Researcher: The target is an archaeal DUF424 domain-containing protein, possibly a single domain of it, and the binder is a nanobody.

Target: MSWFFIKLHTSPNGVVLAVCDAELLGKTIEAEDGLKLEVSEKFYGGEKVDEEELIRLLSEASFSNLLGEKAVKIAIDNGFAHPNSVISFGGVPHLIIMHL

Starting nanobody: QVQLQESGGGLVQAGGSLRLSCAASGGTPLINRMGWFRQAPGKEREFVAASNLDDGSTYYADSVRGRFTISRDNAKNTVYLEMNSLKPEDTAVYYCAATALPRRGPITESTAHFWGQGTQVTVSS

In silico complex, binder last:
Amino acid sequence: MSWFFIKLHTSPNGVVLAVCDAELLGKTIEAEDGLKLEVSEKFYGGEKVDEEELIRLLSEASFSNLLGEKAVKIAIDNGFAHPNSVISFGGVPHLIIMHL
Amino acid sequence: QVQLQESGGGLVQAGGSLRLSCAASGGTPLINRMGWFRQAPGKEREFVAASNLDDGSTYYADSVRGRFTISRDNAKNTVYLEMNSLKPEDTAVYYCAATALPRRGPITESTAHFWGQGTQVTVSS
Repeated sequence: MSWFFIKLHTSPNGVVLAVCDAELLGKTIEAEDGLKLEVSEKFYGGEKVDEEELIRLLSEASFSNLLGEKAVKIAIDNGFAHPNSVISFGGVPHLIIMHL
Repeated sequence: QVQLQESGGGLVQAGGSLRLSCAASGGTPLINRMGWFRQAPGKEREFVAASNLDDGSTYYADSVRGRFTISRDNAKNTVYLEMNSLKPEDTAVYYCAATALPRRGPITESTAHFWGQGTQVTVSS
């Protein structure tokens, strides 16, 4: 069973659902050029959810920011985004979604 | 998509000042940081300045620190670059950039998700 962390970020212009694979939280991802991304609890740390709940949250979201192979695969497999929208940071997939 | 539109470029004499603007539209809630790069002829594009949109904290390249100021107006989804004490070596195409990656610090070429088309700044001696 795969687990994810999710957090809602509210702003005057809308709400972003931030998602990461659970095993990534607190880790530092390093890209080939030496850049680092700390997978911080401030942005990705919130509720722990399973795949079924993640799919439900994605279906209701306006904007999403996903980090991780498992979270990104779920979004693509369930039709929330096209594979061409995925970028990689240090071998880790990253996906941003503007939901309709 | 997020779209970035620069304005304010032009020709100015050394020692002069110029103000650039970059307005974001579209999926603006996704943006965590906005900022500026520049590319002089024959050189690689280099970071100039960035602002974190949540708290307004700023980062500058050493070559512009003390002369350039970045600021933001979140109500307009716009960042500004006030360029003072301009030198001929500041001549470049200035590009607005934005990132959805939630890291602090400068923006880099590989971490920018969105780019403007650029605005020319020319500083004559």

Where does it sit?

Modeller: On largely hydrophobic strands bearing target Leu35, Leu37, Phe63, Phe89 and Ile96, plus helical Phe43 and Tyr44 and loop residue Asn13. Nanobody CDR1 and CDR3 make most contacts. Numbering is sequential along each chain, not by an antibody scheme. All structures and binding effects here, however plausible, are computed rather than measured.

Researcher: With nanobody mutations Pro29 to Ala and Ser110 to Arg, predicted binding stays about equal. True or false?

Modeller: False; it improves, and this design becomes the incumbent. In CDR1, Ala29 keeps proline's contacts with target Asn13, Gly14 and Phe63, while neighbouring Leu30 gains target Val16. CDR3 position 110 has no stable partner either way. Neither mutation can be credited alone.

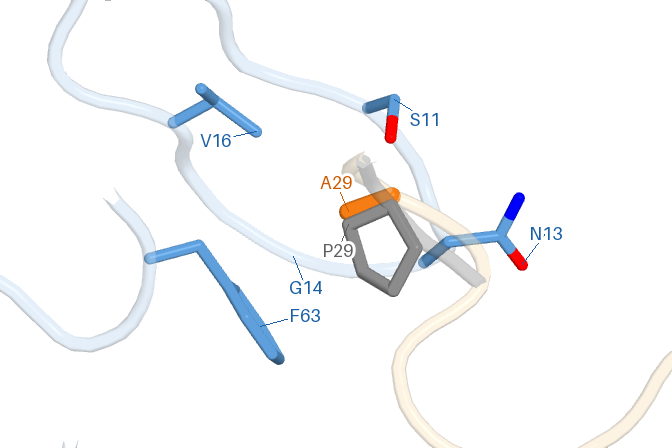
Pro29 to Ala near target Asn13, Gly14 and Phe63, with the old side chain gray, the new orange and target residues blue. These views use one predicted model apiece and draw its polar contacts as dashes; the text follows the consensus of the predictions, so the two can differ.

Researcher: I need at least the incumbent's binding. Does Ala29 to Phe with Asp54 to Ser clear that bar?

Modeller: No, it is predicted to fall far short. Ala29 fits against target Asn13, Gly14 and Phe63, and Asp54 only grazes target Lys42. The new design cannot be placed reliably, so crowding by the ring is only a guess.

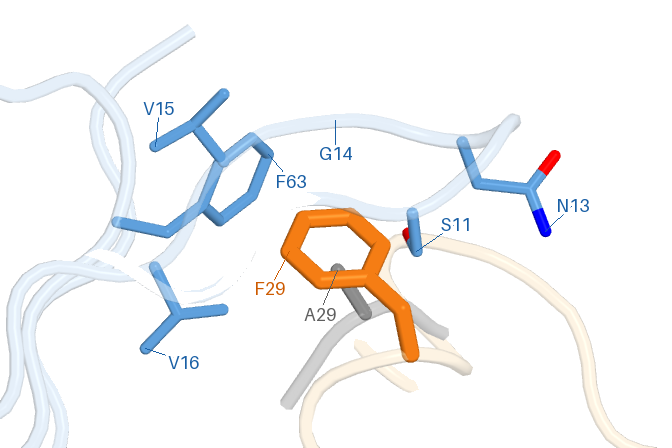
Ala29 to Phe near target Asn13, Gly14 and Phe63.

Researcher: What is the expected effect of Arg103 to Tyr?

Modeller: Enhanced binding, making this the incumbent. This CDR3 residue gives up a hydrogen bond to target Lys36's backbone but stays against target Leu35, Leu37 and Phe89, and nanobody Pro106 gains Leu35. A neutral ring probably suits that greasy patch better than a charge.

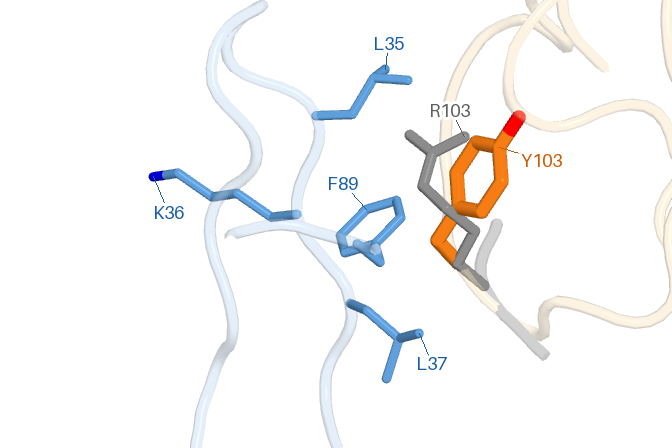
Arg103 to Tyr beside target Leu35, Leu37 and Phe89.

Researcher: Arg104 to Asp leaves predicted binding about equal. True or false?

Modeller: True, and the incumbent stays. Either residue only brushes target Leu35 and Lys36, which may be why reversing the charge matters little. Nanobody His113 gains contacts with target Ile87 and His94, without evident benefit.

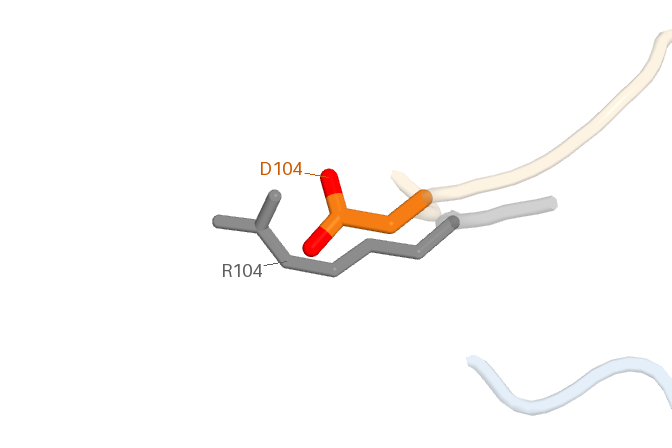
Arg104 to Asp, with no target residue close enough to draw.

Researcher: Does Ala29 to Phe with Arg110 to Ser at least match the incumbent?

Modeller: No, predicted binding is far weaker. Phe29 trades target Gly14 for Val16, and Ser110 loses the salt bridge Arg110 now makes with target Asp33. Hydrogen bonds from nanobody Asn77 to target Asn13 and from nanobody Ala100's backbone to target Asn65 also vanish, suggesting a shifted fit.

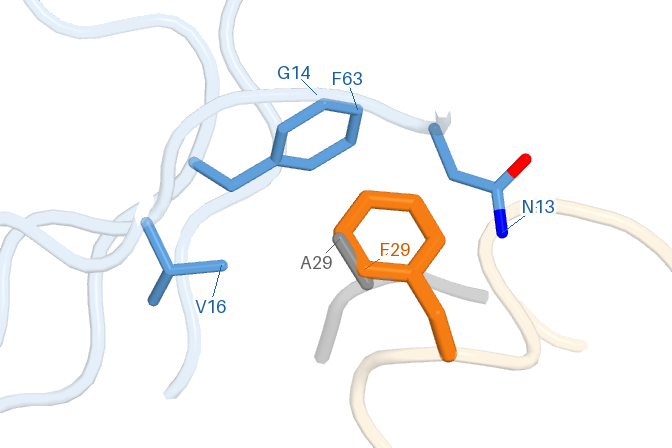
Ala29 to Phe among target Asn13, Val16 and Phe63.

Researcher: What should Gly27 to Met with Leu30 to Ala do?

Modeller: Greatly diminish predicted binding. Met27 reaches target Gly14 and Phe63, where glycine hardly touches the surface, but shortening Leu30 gives up target Ile96 and Met98, and Ala29 loses its contacts. Lost hydrophobic packing and a displaced CDR1 could both contribute.

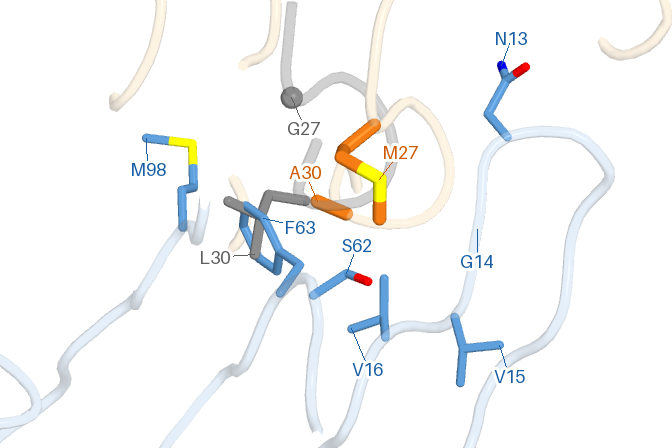
Leu30 to Ala and Gly27 to Met near target Gly14, Phe63 and Met98.

Researcher: Arg104 to Gln with Arg110 to Ser is predicted to bind about like the incumbent. True?

Modeller: True, so the incumbent stands. Position 104 remains peripheral, and the salt bridge to target Asp33 goes at no clear cost. That points to Phe29 as the likelier problem in the earlier pairing with Ser110.

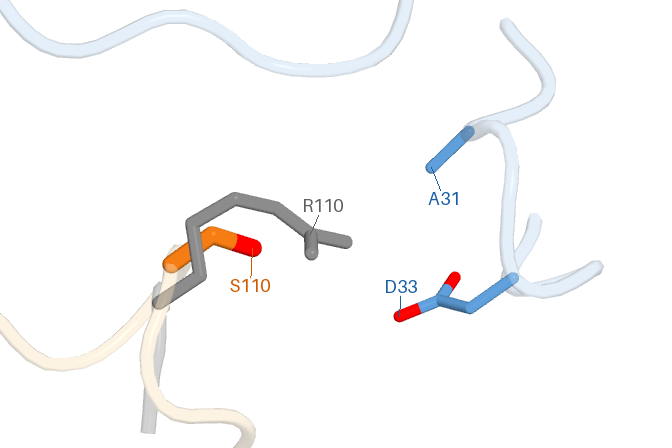
Arg110 to Ser near target Ala31 and Asp33.

Researcher: Does Ala29 to Gln with Phe114 to Ser clear the incumbent's bar?

Modeller: No, it is expected to fall far below. Gln29 hydrogen-bonds to target Asn13's backbone but leaves Gly14, while Ser114 abandons the phenylalanine's hydrophobic contacts with target Ile96 and Met98. The nanobody's Asn77 and Ala100 hydrogen bonds disappear too. Either mutation could be responsible.

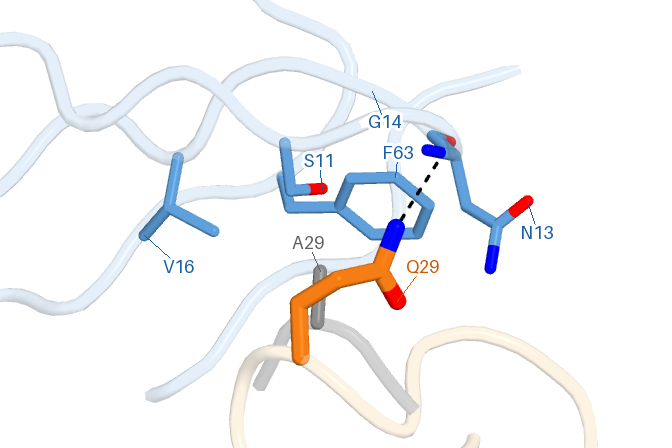
Ala29 to Gln near target Asn13, Val16 and Phe63.

Researcher: What is the expected effect of Ala29 to Leu alone?

Modeller: Much weaker binding. Leucine exchanges target Asn13, Gly14 and Phe63 for Val16, and nanobody Asn77 loses its hydrogen bond to Asn13. With this mutation isolated, I infer that the spot has little room, even for a hydrophobic side chain.

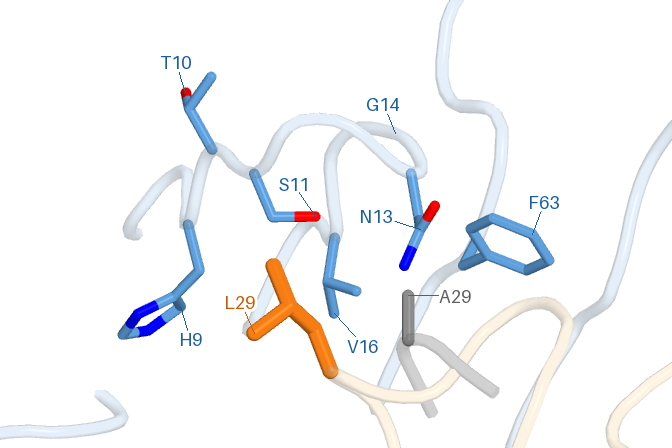
Ala29 to Leu near target Asn13, Val16 and Phe63.

Researcher: Thr28 to Gln with Tyr103 to Arg leaves predicted binding about equal. True or false?

Modeller: False; it is far worse. Gln28 leans on target Asn13, which threonine only skims. Arg103 regains the hydrogen bond to target Lys36, but nanobody Pro106 loses target Leu35. Undoing the tyrosine probably costs something; glutamine's share is unknown.

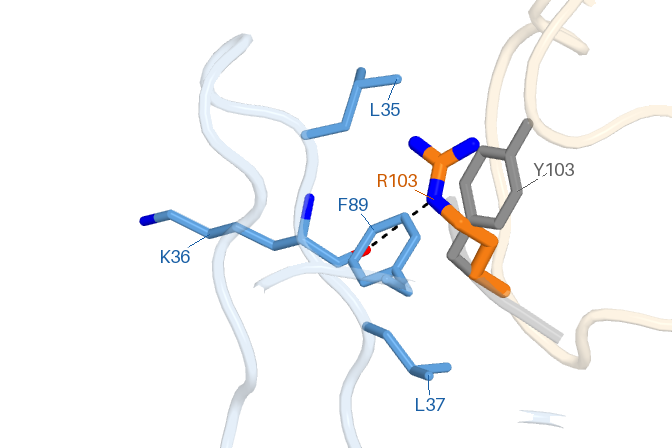
Tyr103 to Arg beside target Leu35, Lys36, Leu37 and Phe89.

Researcher: Is Asn32 to Tyr with Arg104 to Asp at least as good as the incumbent?

Modeller: Yes, it is predicted to surpass it, and both mutations carry forward. In CDR1, Tyr32 meets target Phe43 as asparagine does, while Asp104 stays marginal. Since Asp104 alone changes little, the gain probably comes from tyrosine, perhaps through ring-to-ring packing.

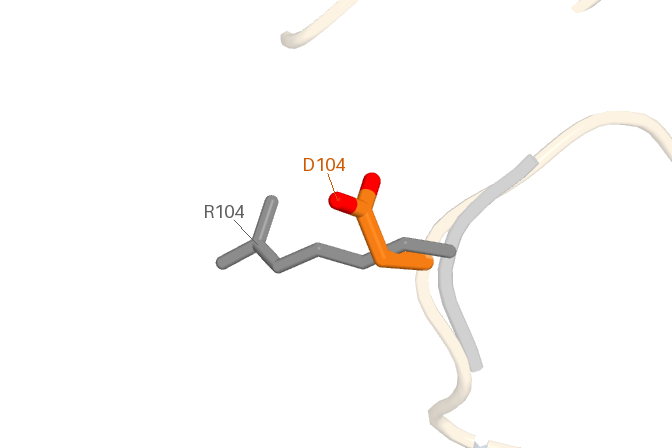
Arg104 to Asp, with no target residue within drawing range.

Researcher: What do you expect from Ala29 to Thr with His113 to Met?

Modeller: Sharply diminished binding. Thr29 hydrogen-bonds to target Asn13's backbone but loses Phe63. Met113 lacks histidine's hydrogen bond to target His94 and scarcely reaches Ile87 and Ile96. A new salt bridge from nanobody Asp55 to target Lys42 apparently cannot compensate.

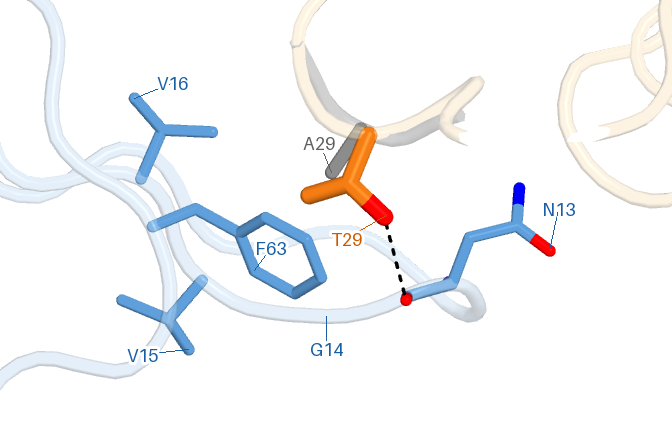
Ala29 to Thr near target Asn13, Gly14 and Phe63.

Researcher: Gly27 to Phe with Pro106 to Phe is predicted to bind about like the incumbent. True?

Modeller: False; it fares far worse. Gly27 sits at the edge of target Phe63 and Met98, and Pro106 at the edge of target Leu35. No trustworthy arrangement emerges for the new design, so contacts cannot explain it, though glycine and proline often set loop shape.

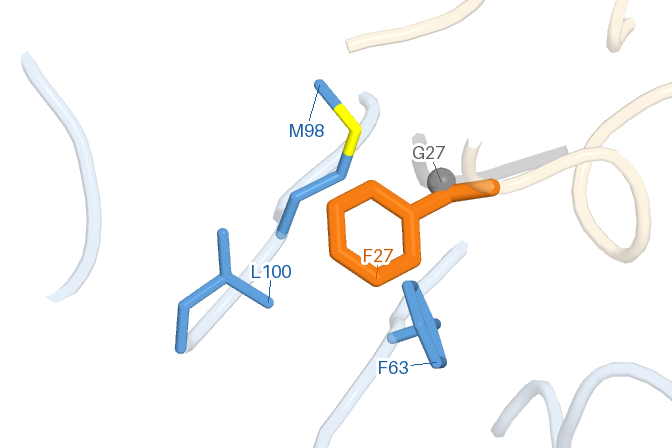
Gly27 to Phe near target Phe63, Met98 and Leu100.

Researcher: Does Gly27 to Tyr alone meet the incumbent's standard?

Modeller: No, predicted binding falls short. Tyrosine adds packing against target Phe63, Met98 and Leu100, but in CDR3, Leu101 loses target Phe89 and His113 its hydrogen bond to target His94. Bulk here may nudge the whole nanobody.

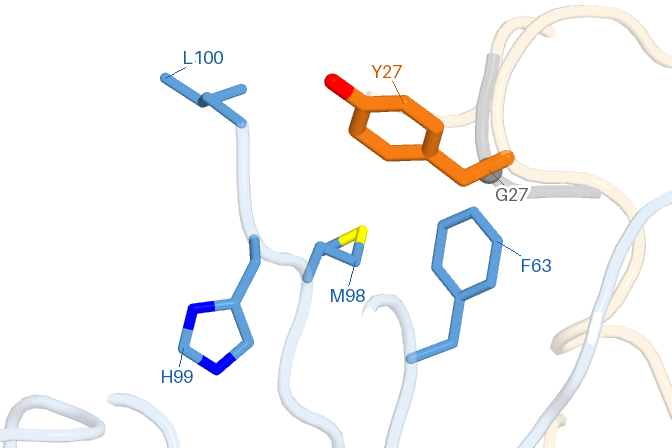
Gly27 to Tyr beside target Phe63, Met98 and Leu100.

Researcher: What is the expected effect of Tyr103 to His?

Modeller: Diminished binding. Histidine keeps target Leu35, Leu37 and Phe89, and nanobody Asp104 gains a hydrogen bond to target Lys36's backbone, but nanobody Pro102 loses target Tyr44. The smaller, more polar ring may cover the patch less well.

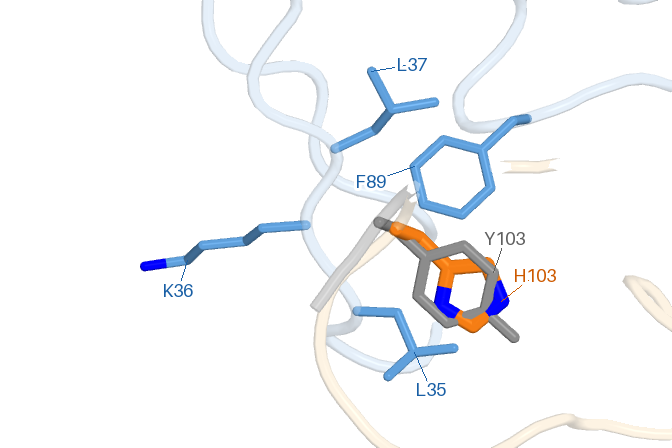
Tyr103 to His beside target Leu35, Leu37 and Phe89.

Researcher: Tyr103 to Phe leaves predicted binding about equal. True or false?

Modeller: False; it is worse. Phenylalanine keeps target Leu37 but loses Leu35 and Phe89, and salt bridges appear elsewhere without rescuing it. Tyrosine's hydroxyl may help position the ring, though no hydrogen bond to the target shows this.

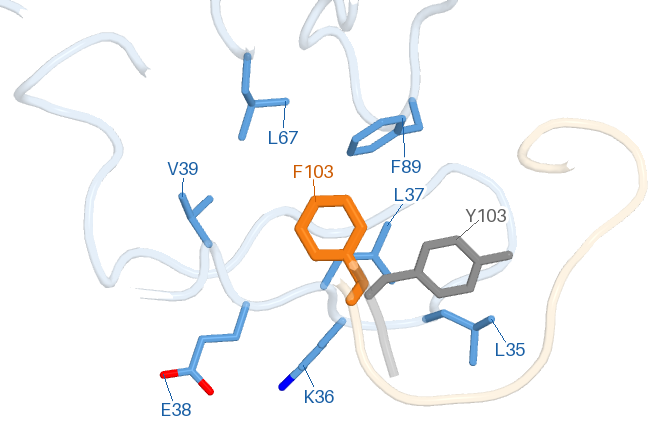
Tyr103 to Phe near target Leu35, Leu37 and Phe89.

Researcher: Which design is best overall?

Modeller: The one carrying Ala29, Tyr32, Tyr103, Asp104 and Arg110. It has a confidently modelled interface and is predicted to bind far better than the start.

Final nanobody: QVQLQESGGGLVQAGGSLRLSCAASGGTALIYRMGWFRQAPGKEREFVAASNLDDGSTYYADSVRGRFTISRDNAKNTVYLEMNSLKPEDTAVYYCAATALPYDGPITERTAHFWGQGTQVTVSS

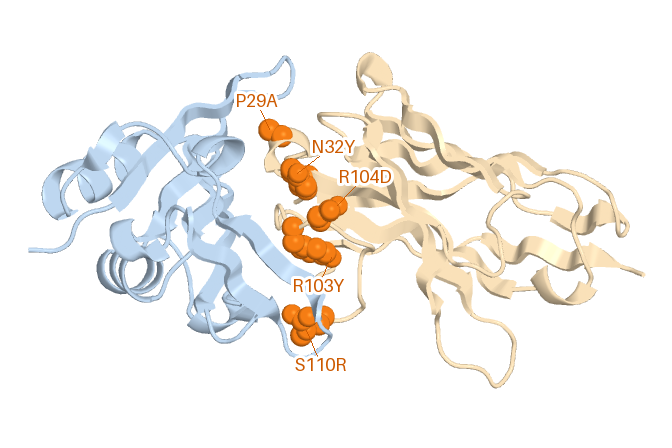
The whole final complex, with the target pale blue, the nanobody pale orange and side chains differing from the start as orange spheres.

Researcher: What does this target want from a binder?

Modeller: The predictions favor small Ala29 against target Asn13, Gly14 and Phe63, Tyr103 across target Leu35, Leu37 and Phe89, and probably Tyr32 against target Phe43.

They also support keeping hydrophobic Leu30 and Phe114 on target Ile96, and His113 bonded to target His94, though these are only changed alongside other mutations. Nanobody Asn77, Ala100, Leu101, Pro102 and Thr111 complete the interface but are untested. Charge at nanobody positions 104 and 110 seems to matter little.

Avoid bulk at nanobody positions 27 and 29, and Arg, His or Phe at 103. Extra contacts are not expected to help when they disturb the existing fit.